# Mutating a nanobody against an Arcanobacterium DUF3263 protein

The target is a DUF3263 domain-containing protein from Arcanobacterium, and the sequence used here may represent just one domain of it.

Target sequence: MESVEKDNPNQLTSIEEKVLTIEESWWKLAPTKDRAITQELGISPMKYYIILSRMLEDKRVWKAKPVLVDRLRRLRDAKADERQLRR

The binding site is mostly helical. One part holds Trp26 and Trp27, followed by a short loop containing Pro31 and Thr32. Another offers the hydrophobic side chains of Met46, Tyr49 and Ile50. A third, from Arg71 to Arg86, mixes leucines with charged residues, most of them positive.

The binder is a 125-residue nanobody, a single antibody domain whose framework supports three binding loops, CDR1 to CDR3. Numbering is sequential along each chain and follows no antibody scheme.

Starting sequence: QVQLQESGGGTVQPGGSLKLSCSAAPEIVRRAIFMGWFRQAPGQEREFVAGIYWSDGTTYYADSVKGRFTISRDNAMNAVYLQMNSVKAEDTAVYYCAAFVLDLNTPLLMTYLYWGQGTQVTVSS

Co-folded model of the target and the binder:
């Protein structure tokens, strides 16, 4: 019962795995992304995106899904550039 | 202001073909992560039909339409198309164009889902 592993640096949590599944294919889960987030994780969309932001800087997550993480990083960077131009 | 505009709906016989179009405002296309089509029959929830990941053009299809429907895009025209072939009675629905778009008001990867107004497709003998 008490056998929670305290330090497995390569293993993703259940929440982290669900976040990646949502990013890859939320349309298979629900009619909208926000509904998929609520349905699968029971958290607010704001909390979800904070978790995702932290996951994008985590080497464990990149190792698990390198193509997806690279794509999301590129979207983040492109968004930052566009926000700068819109000012 | 119209963000997404569908066209091409109508009545088609079983086994026939129909092409739907969705034109998108330039600001939608510039921020789009994913664009595609959903549909809703009376008394049913809206369901995914087909989509394109905007950055690399990867396409996705619901199992119920694979091999019969083809999604494509025209970047010059800011348009997404759904070619519907070998249509069946169960394809009768309102078809909605959808765009999954970055929210530029925050530093996070928050997004919005924009919908068109819908176009009716009716498959009848």
């Amino acid at each position: 019962m008490e056998s929670v592993e305290k330090d497995n640096p390569n293993q993703l949590t259940s929440i982290e795995e669900k976040v990646l599944t949502i990013e890859e294919s939320w349309w298979k889960l629900a009619p909208t992304k926000d509904r998929a987030i609520t349905q699968e994780l029971g958290i607010s969309p704001m909390k979800y995106y904070i978790i995702l932001s932290r996951m994008l800087e985590d080497k464990r997550v990149w190792k698990a899904k390198p193509v997806l993480v690279d794509r999301l990083r590129r979207l983040r960077d492109a968004k930052a550039d566009e926000r700068q131009l819109r000012r | 202001q119209v963000q997404l505009q569908e066209s091409g709906g109508g009545t088609v016989q079983p086994g026939g073909s129909l092409k739907l179009s969705c034109s998108a405002a330039p600001e939608i296309v510039r921020r789009a992560i994913f664009m595609g089509w959903f549909r809703q029959a009376p008394g049913q929830e809206r369901e995914f039909v087909a989509g394109i990941y905007w950055s690399d053009g990867t396409t996705y299809y619901a199992d119920s339409v694979k091999g019969r429907f083809t999604i494509s895009r025209d970047n010059a025209m800011n348009a997404v198309y759904l070619q519907m072939n070998s249509v069946k009675a169960e394809d009768t629905a309102v078809y909605y164009c959808a765009a999954f778009v970055l929210d530029l008001n925050t530093p996070l990867l928050m997004t919005y889902l924009y919908w068109g107004q819908g176009t009716q497709v009716t498959v009848s003998s």

All structures and binding effects described here are computed, not measured. Each mutant is compared with the parent sequence, meaning the best design up to that point.

## Mutant 1: L113Q

Versus the parent sequence, the L113Q mutant is probably the stronger binder. Leu113 in CDR3 rests against target Thr32, and glutamine keeps that contact, while binder Phe100 loses touch with target Lys33. These contacts do not explain the gain, though a polar amide may suit the neighborhood of a threonine better than leucine does. L113Q is carried forward.

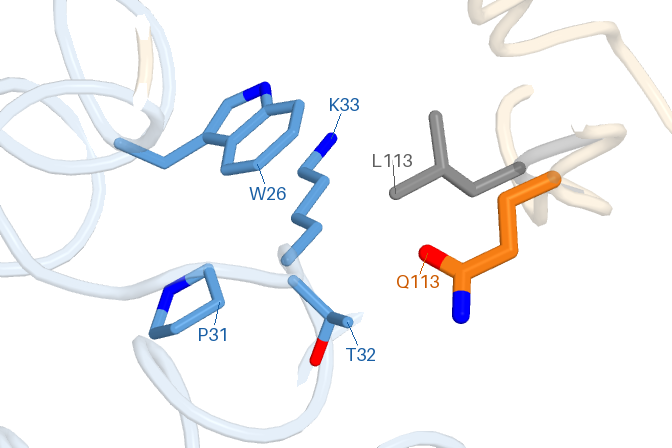
L113Q, with the old side chain in gray, the new one in orange, and target Trp26, Pro31, Thr32 and Lys33 in blue. Dashes in these pictures mark polar contacts in a single prediction; only those that persist from model to model count as bonds in the text.

## Mutant 2: T106S

The T106S mutant brings no predicted gain and no loss. Thr106 in CDR3 only grazes target Lys79 and Arg83, whereas serine forms backbone hydrogen bonds to both. Extra bonds need not help, since polar groups must give up bonds with water to make them. The parent sequence keeps threonine.

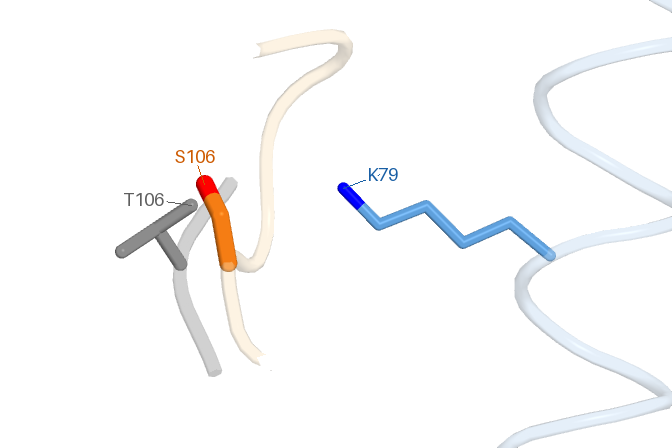
T106S beside target Lys79.

## Mutant 3: S55P

For the S55P mutant, the interface is predicted to bind about as before. Ser55 in CDR2 brushes target Arg71, and proline brushes target Leu75 instead. Binder Phe38 also gains contact with target Pro31. Position 55 seems peripheral enough to accept proline's rigid ring without profiting from it, and serine stays.

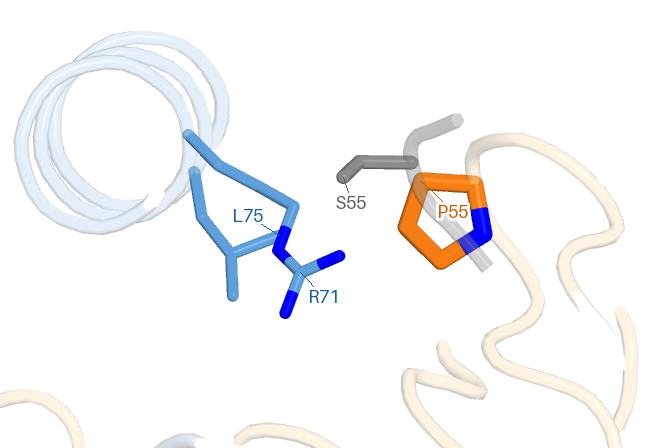
S55P near target Arg71 and Leu75.

## Mutant 4: Y53V

With Y53V, modelled binding to the target drops. Tyr53 in CDR2 lies against both Arg71 and Leu75 of the target, but valine reaches only Arg71. The long aromatic side chain probably spans a surface that a short, branched one cannot cover. The mutation is set aside.

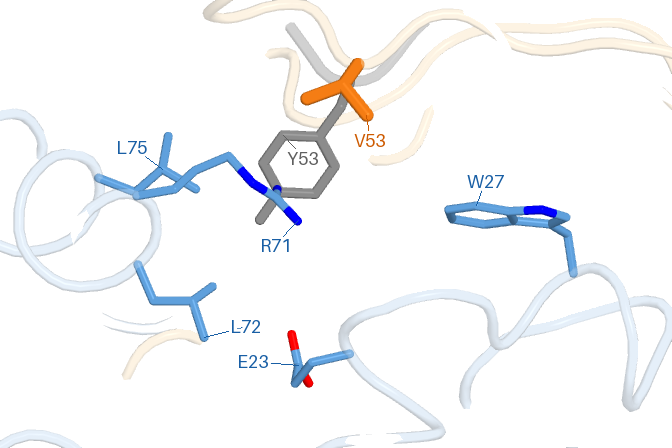
Y53V with target Trp27, Arg71, Leu72 and Leu75.

## Mutant 5: T111Y

T111Y probably means a loss in affinity. In the parent sequence, Thr111 of CDR3 makes only light contact with target Lys33 and Tyr49. Tyrosine presses against Lys33, but binder Leu109 loses its contact with target Leu52. A plausible reading is that making room for the ring disturbs packing nearby. Threonine is retained.

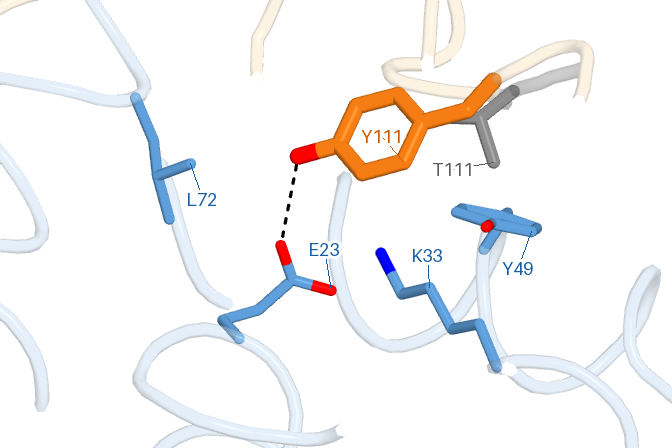
T111Y among target Glu23, Lys33, Tyr49 and Leu72.

## Mutant 6: Q113R

If the binder carries Q113R, it is expected to bind far less strongly. Gln113 in CDR3 sits against target Thr32, but the arginine mutant cannot be placed reliably on the target, so there are no new contacts to read. A long, positive side chain may be unwelcome near target Lys33. Glutamine stays.

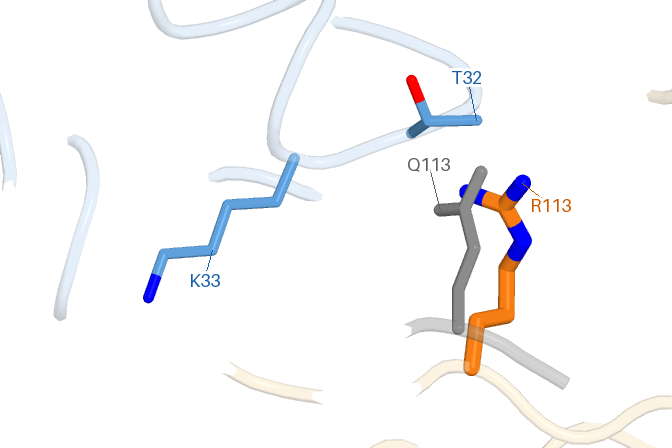
Q113R near target Thr32 and Lys33.

## Mutant 7: Y53D

Compared with the parent sequence, Y53D is probably the weaker binder. Aspartate replaces this CDR2 tyrosine's packing against target Arg71 and Leu75 with a salt bridge to Arg71. However, binder Asp56 loses its own bridge to that arginine, so one charge pair merely replaces another. Binder Leu109 also parts from target Leu52.

Valine and aspartate both give up target Leu75, which suggests that tyrosine's reach matters here. Tyr53 is kept.

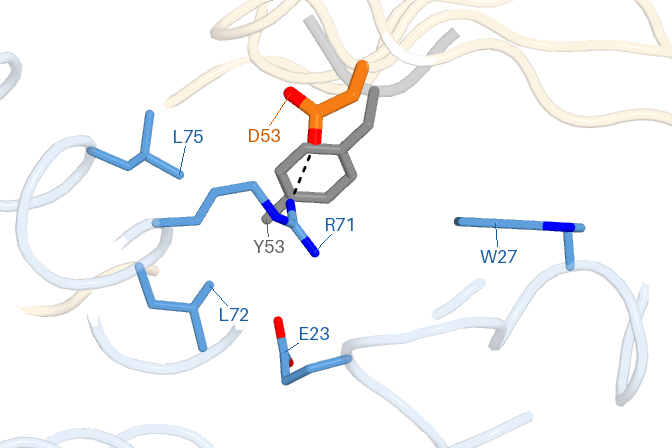
Y53D with target Trp27, Arg71, Leu72 and Leu75.

## Mutant 8: Y60D

The Y60D mutant comes out about even in predicted binding. Tyr60 in CDR2 leans on target Trp27 and hydrogen-bonds to target Arg71. Aspartate instead forms a hydrogen bond to Trp27 and a salt bridge with target Lys28. Binder Phe38 also meets Trp27, and binder Tyr61 gains a backbone hydrogen bond to Lys28. The new interactions appear to balance those lost, and the parent sequence is unchanged.

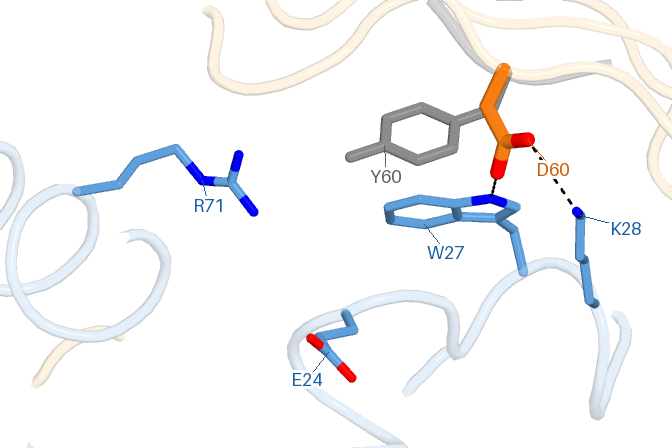
Y60D with target Glu24, Trp27, Lys28 and Arg71.

## Mutant 9: F34V

For the F34V mutant, the modelled interface binds worse. Phe34 in CDR1 contacts target Trp27, and so does valine. With the same partner in both cases, the difference probably lies in the quality of the fit: valine offers the broad tryptophan ring less surface than phenylalanine does. Phe34 remains.

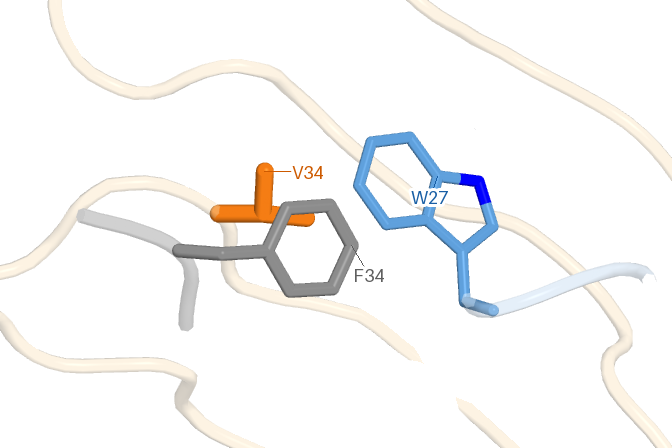
F34V beside target Trp27.

## Mutant 10: T111K

With T111K, computed binding falls sharply. Thr111 in CDR3 sits just within reach of target Lys33 and Tyr49, while the lysine mutant yields no trustworthy arrangement of the complex. Both tyrosine and lysine are larger than threonine, so space may be limited, and repulsion from target Lys33 could add to the cost here. The mutation is discarded.

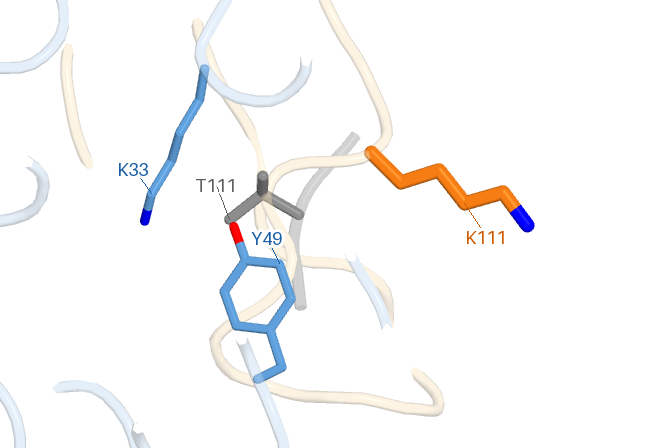
T111K near target Lys33 and Tyr49.

## Mutant 11: L102M

L102M probably brings a large gain in affinity. Leu102 in CDR3 nestles against target Leu75 and Lys79, and methionine keeps both partners. Elsewhere, framework Phe38 of the binder picks up target Pro31, but that also happens in S55P without benefit.

The contacts alone therefore do not account for the gain. Methionine is unbranched and flexible, and may settle more closely against the target's leucine and the hydrocarbon stem of its lysine. L102M joins L113Q in the parent sequence.

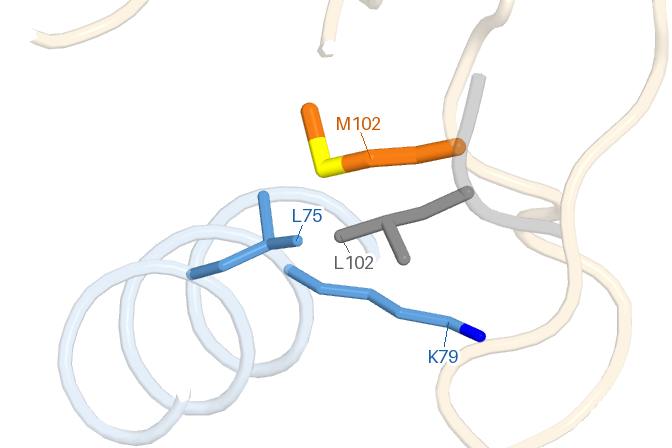
L102M beside target Leu75 and Lys79.

## Mutant 12: F100S

Given F100S, the binder is expected to hold the target much less strongly. Phe100 in CDR3 lies against target Trp26, and no dependable binding geometry emerges for the mutant. Small, polar serine presumably removes hydrophobic cover from the tryptophan. The mutation is not kept.

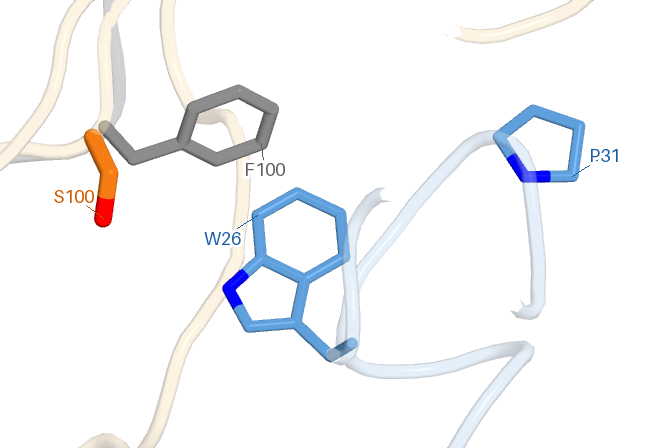
F100S laid onto the earlier design's pose, with target Trp26 and Pro31.

## Mutant 13: F34Y

Versus the parent sequence, F34Y is probably a far weaker binder. The CDR1 ring still meets target Trp27, but binder Phe48 loses contact with target Lys28, and binder Tyr60 loses its hydrogen bond to target Arg71. Binder Arg30 moves away from the like-charged target Arg86, evidently without making up the difference.

Tyrosine adds only a hydroxyl, which may be crowded or buried without a partner. Together with F34V, this suggests a position sensitive to both size and polarity. Phenylalanine stays.

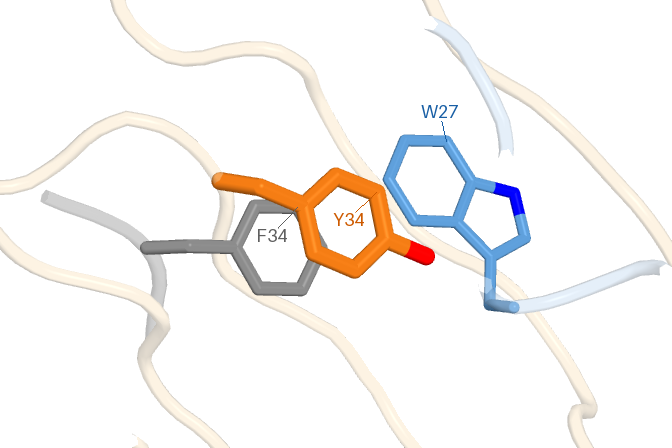
F34Y beside target Trp27.

## Mutant 14: L104E

The L104E mutant is one to drop, with much worse predicted binding. Leu104 in CDR3 lies across target Glu82, Arg83 and Arg86 and makes a backbone hydrogen bond to Arg83. Glutamate trades all of this for a salt bridge with Arg86.

Other binder residues shift too: Phe38 moves from target Pro31 to Trp26, Thr111 gains a hydrogen bond to target Tyr49, and Phe48 and Tyr60 lose their links to target Lys28 and Arg71, respectively. Charged side chains have hydrocarbon stems, and covering these seems more valuable here than pairing a charge.

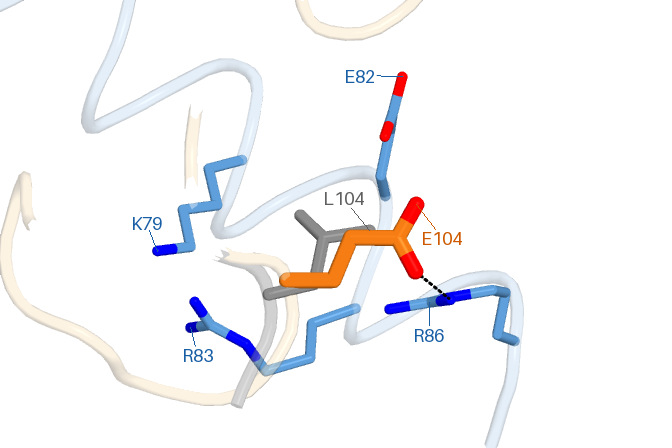
L104E with target Lys79, Glu82, Arg83 and Arg86.

## Mutant 15: L109I

For the L109I mutant, the interface is predicted to bind far worse. Leu109 in CDR3 fits among target Leu52, Leu72, Leu75 and Arg76, whereas isoleucine retains only Leu52 and Arg76. Among several shifts elsewhere, binder Asn105 and Thr106 gain hydrogen bonds to target Arg86 and Lys79, respectively, which do not compensate.

Isoleucine has the same atoms as leucine but branches closer to the backbone, so shape is the likely cause. Leucine is retained.

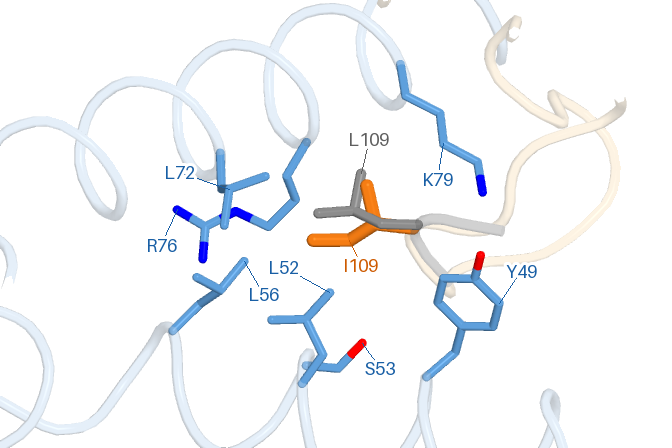
L109I among target Tyr49, Leu52, Leu72 and Arg76.

## Mutant 16: F100L

With F100L, modelled binding rises substantially. Phe100 in CDR3 contacts target Trp26, while leucine reaches both Trp26 and Lys33. Binder Phe34 and Phe38 now also close onto Trp26, and binder Leu108 gains target Ile50.

Leucine may leave room for its neighbors to draw in while preserving the hydrophobic surface that serine lacks. F100L is carried forward with L102M and L113Q.

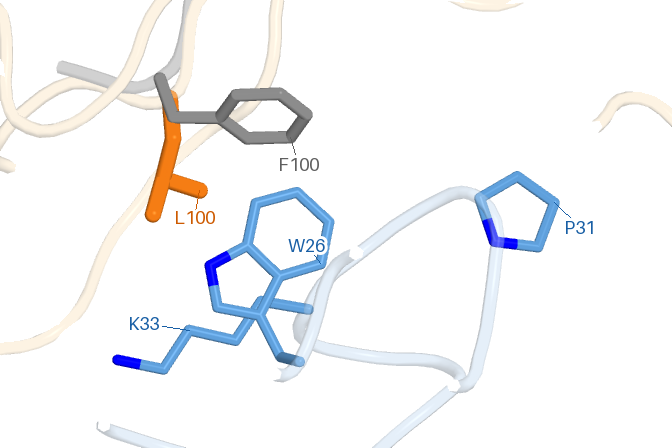
F100L with target Trp26, Pro31 and Lys33.

## Mutant 17: R30L

R30L probably makes no real difference to affinity. Arg30 in CDR1 both touches target Glu82 and forms a salt bridge with it. Leucine keeps the contact without the charge, suggesting that this bridge contributes little overall. The parent sequence keeps arginine.

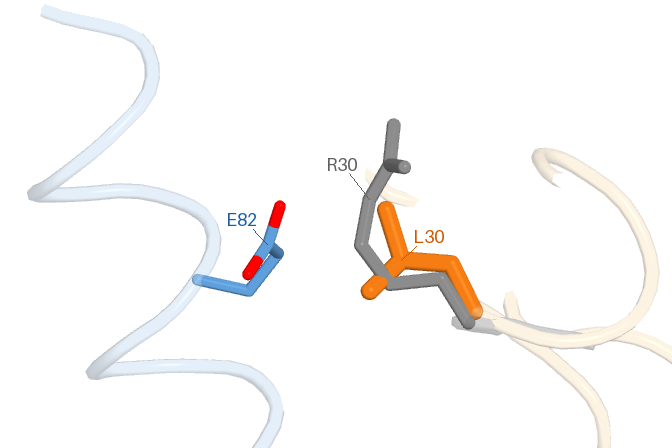
R30L beside target Glu82.

## Mutant 18: T58A

If the binder carries T58A, it is expected to bind about as strongly. Threonine and alanine at this CDR2 position both just skim target Arg71, so there seems little to lose. Binder Lys66 comes near the like-charged target Lys28 with no evident penalty. The mutation is not adopted.

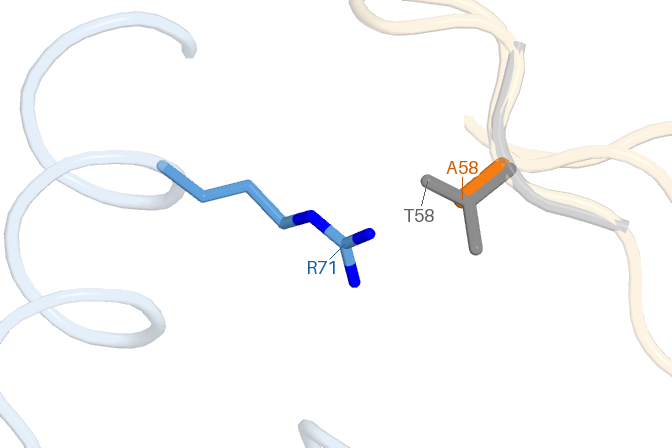
T58A near target Arg71.

## Mutant 19: D56Y

Against the parent sequence, D56Y is probably the weaker binder. Asp56 in CDR2 forms a salt bridge with target Arg71. Tyrosine instead lies along that arginine and hydrogen-bonds to target Arg74, while binder Leu108 loses target Ile50. The new contacts apparently do not repay the lost charge pair and packing, so aspartate stays.

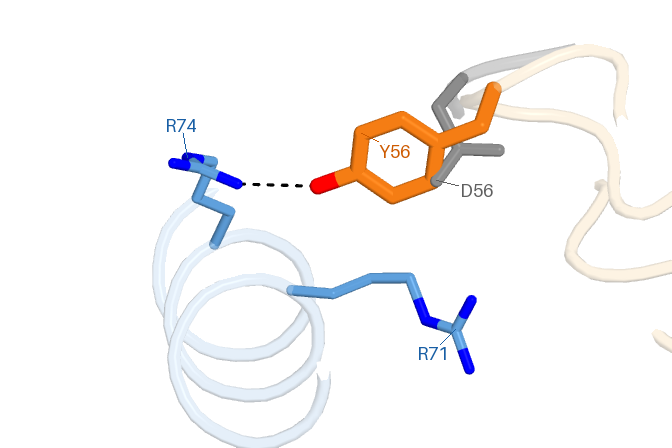
D56Y with target Arg71 and Arg74.

## The final design: F100L/L102M/L113Q

The best design is F100L/L102M/L113Q, with all three mutations in CDR3. It is predicted to bind far better than the starting nanobody, and its interface is modelled with confidence.

Final sequence: QVQLQESGGGTVQPGGSLKLSCSAAPEIVRRAIFMGWFRQAPGQEREFVAGIYWSDGTTYYADSVKGRFTISRDNAMNAVYLQMNSVKAEDTAVYYCAALVMDLNTPLLMTYQYWGQGTQVTVSS

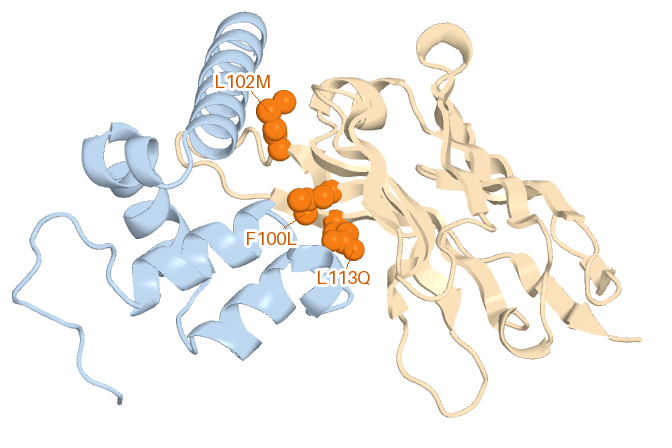
The final complex, with the target in pale blue, the binder in pale orange and the F100L/L102M/L113Q side chains as orange spheres.

## What this target wants from a binder

The predictions favor closely fitted hydrophobic side chains around target Trp26 and Trp27. On the binder, that means leucine at 100 and phenylalanine at 34, accompanied by framework Phe38 and Phe48, which are untested. Neutral, polar glutamine is preferred at 113, where in the final design it hydrogen-bonds to the backbone of target Pro31.

Along target Arg71 to Arg86, the predictions again mostly favor packing, despite the many charges. The binder does best with aromatic Tyr53, flexible Met102, and leucines at 104 and 109, alongside Asp56 to pair with target Arg71. CDR3 also makes backbone hydrogen bonds to target Lys79 and Arg83, while its Leu108, Met110 and small Thr111 meet target Tyr49.

The predictions argue against positive residues at binder positions 111 and 113, bulk at 111, serine at 100, and exchanging the packing at 53 or 104 for a salt bridge. Positions 30, 55, 58, 60 and 106 tolerate the mutations tried. At closely fitted positions, even changes as conservative as F34Y and L109I carry large predicted losses.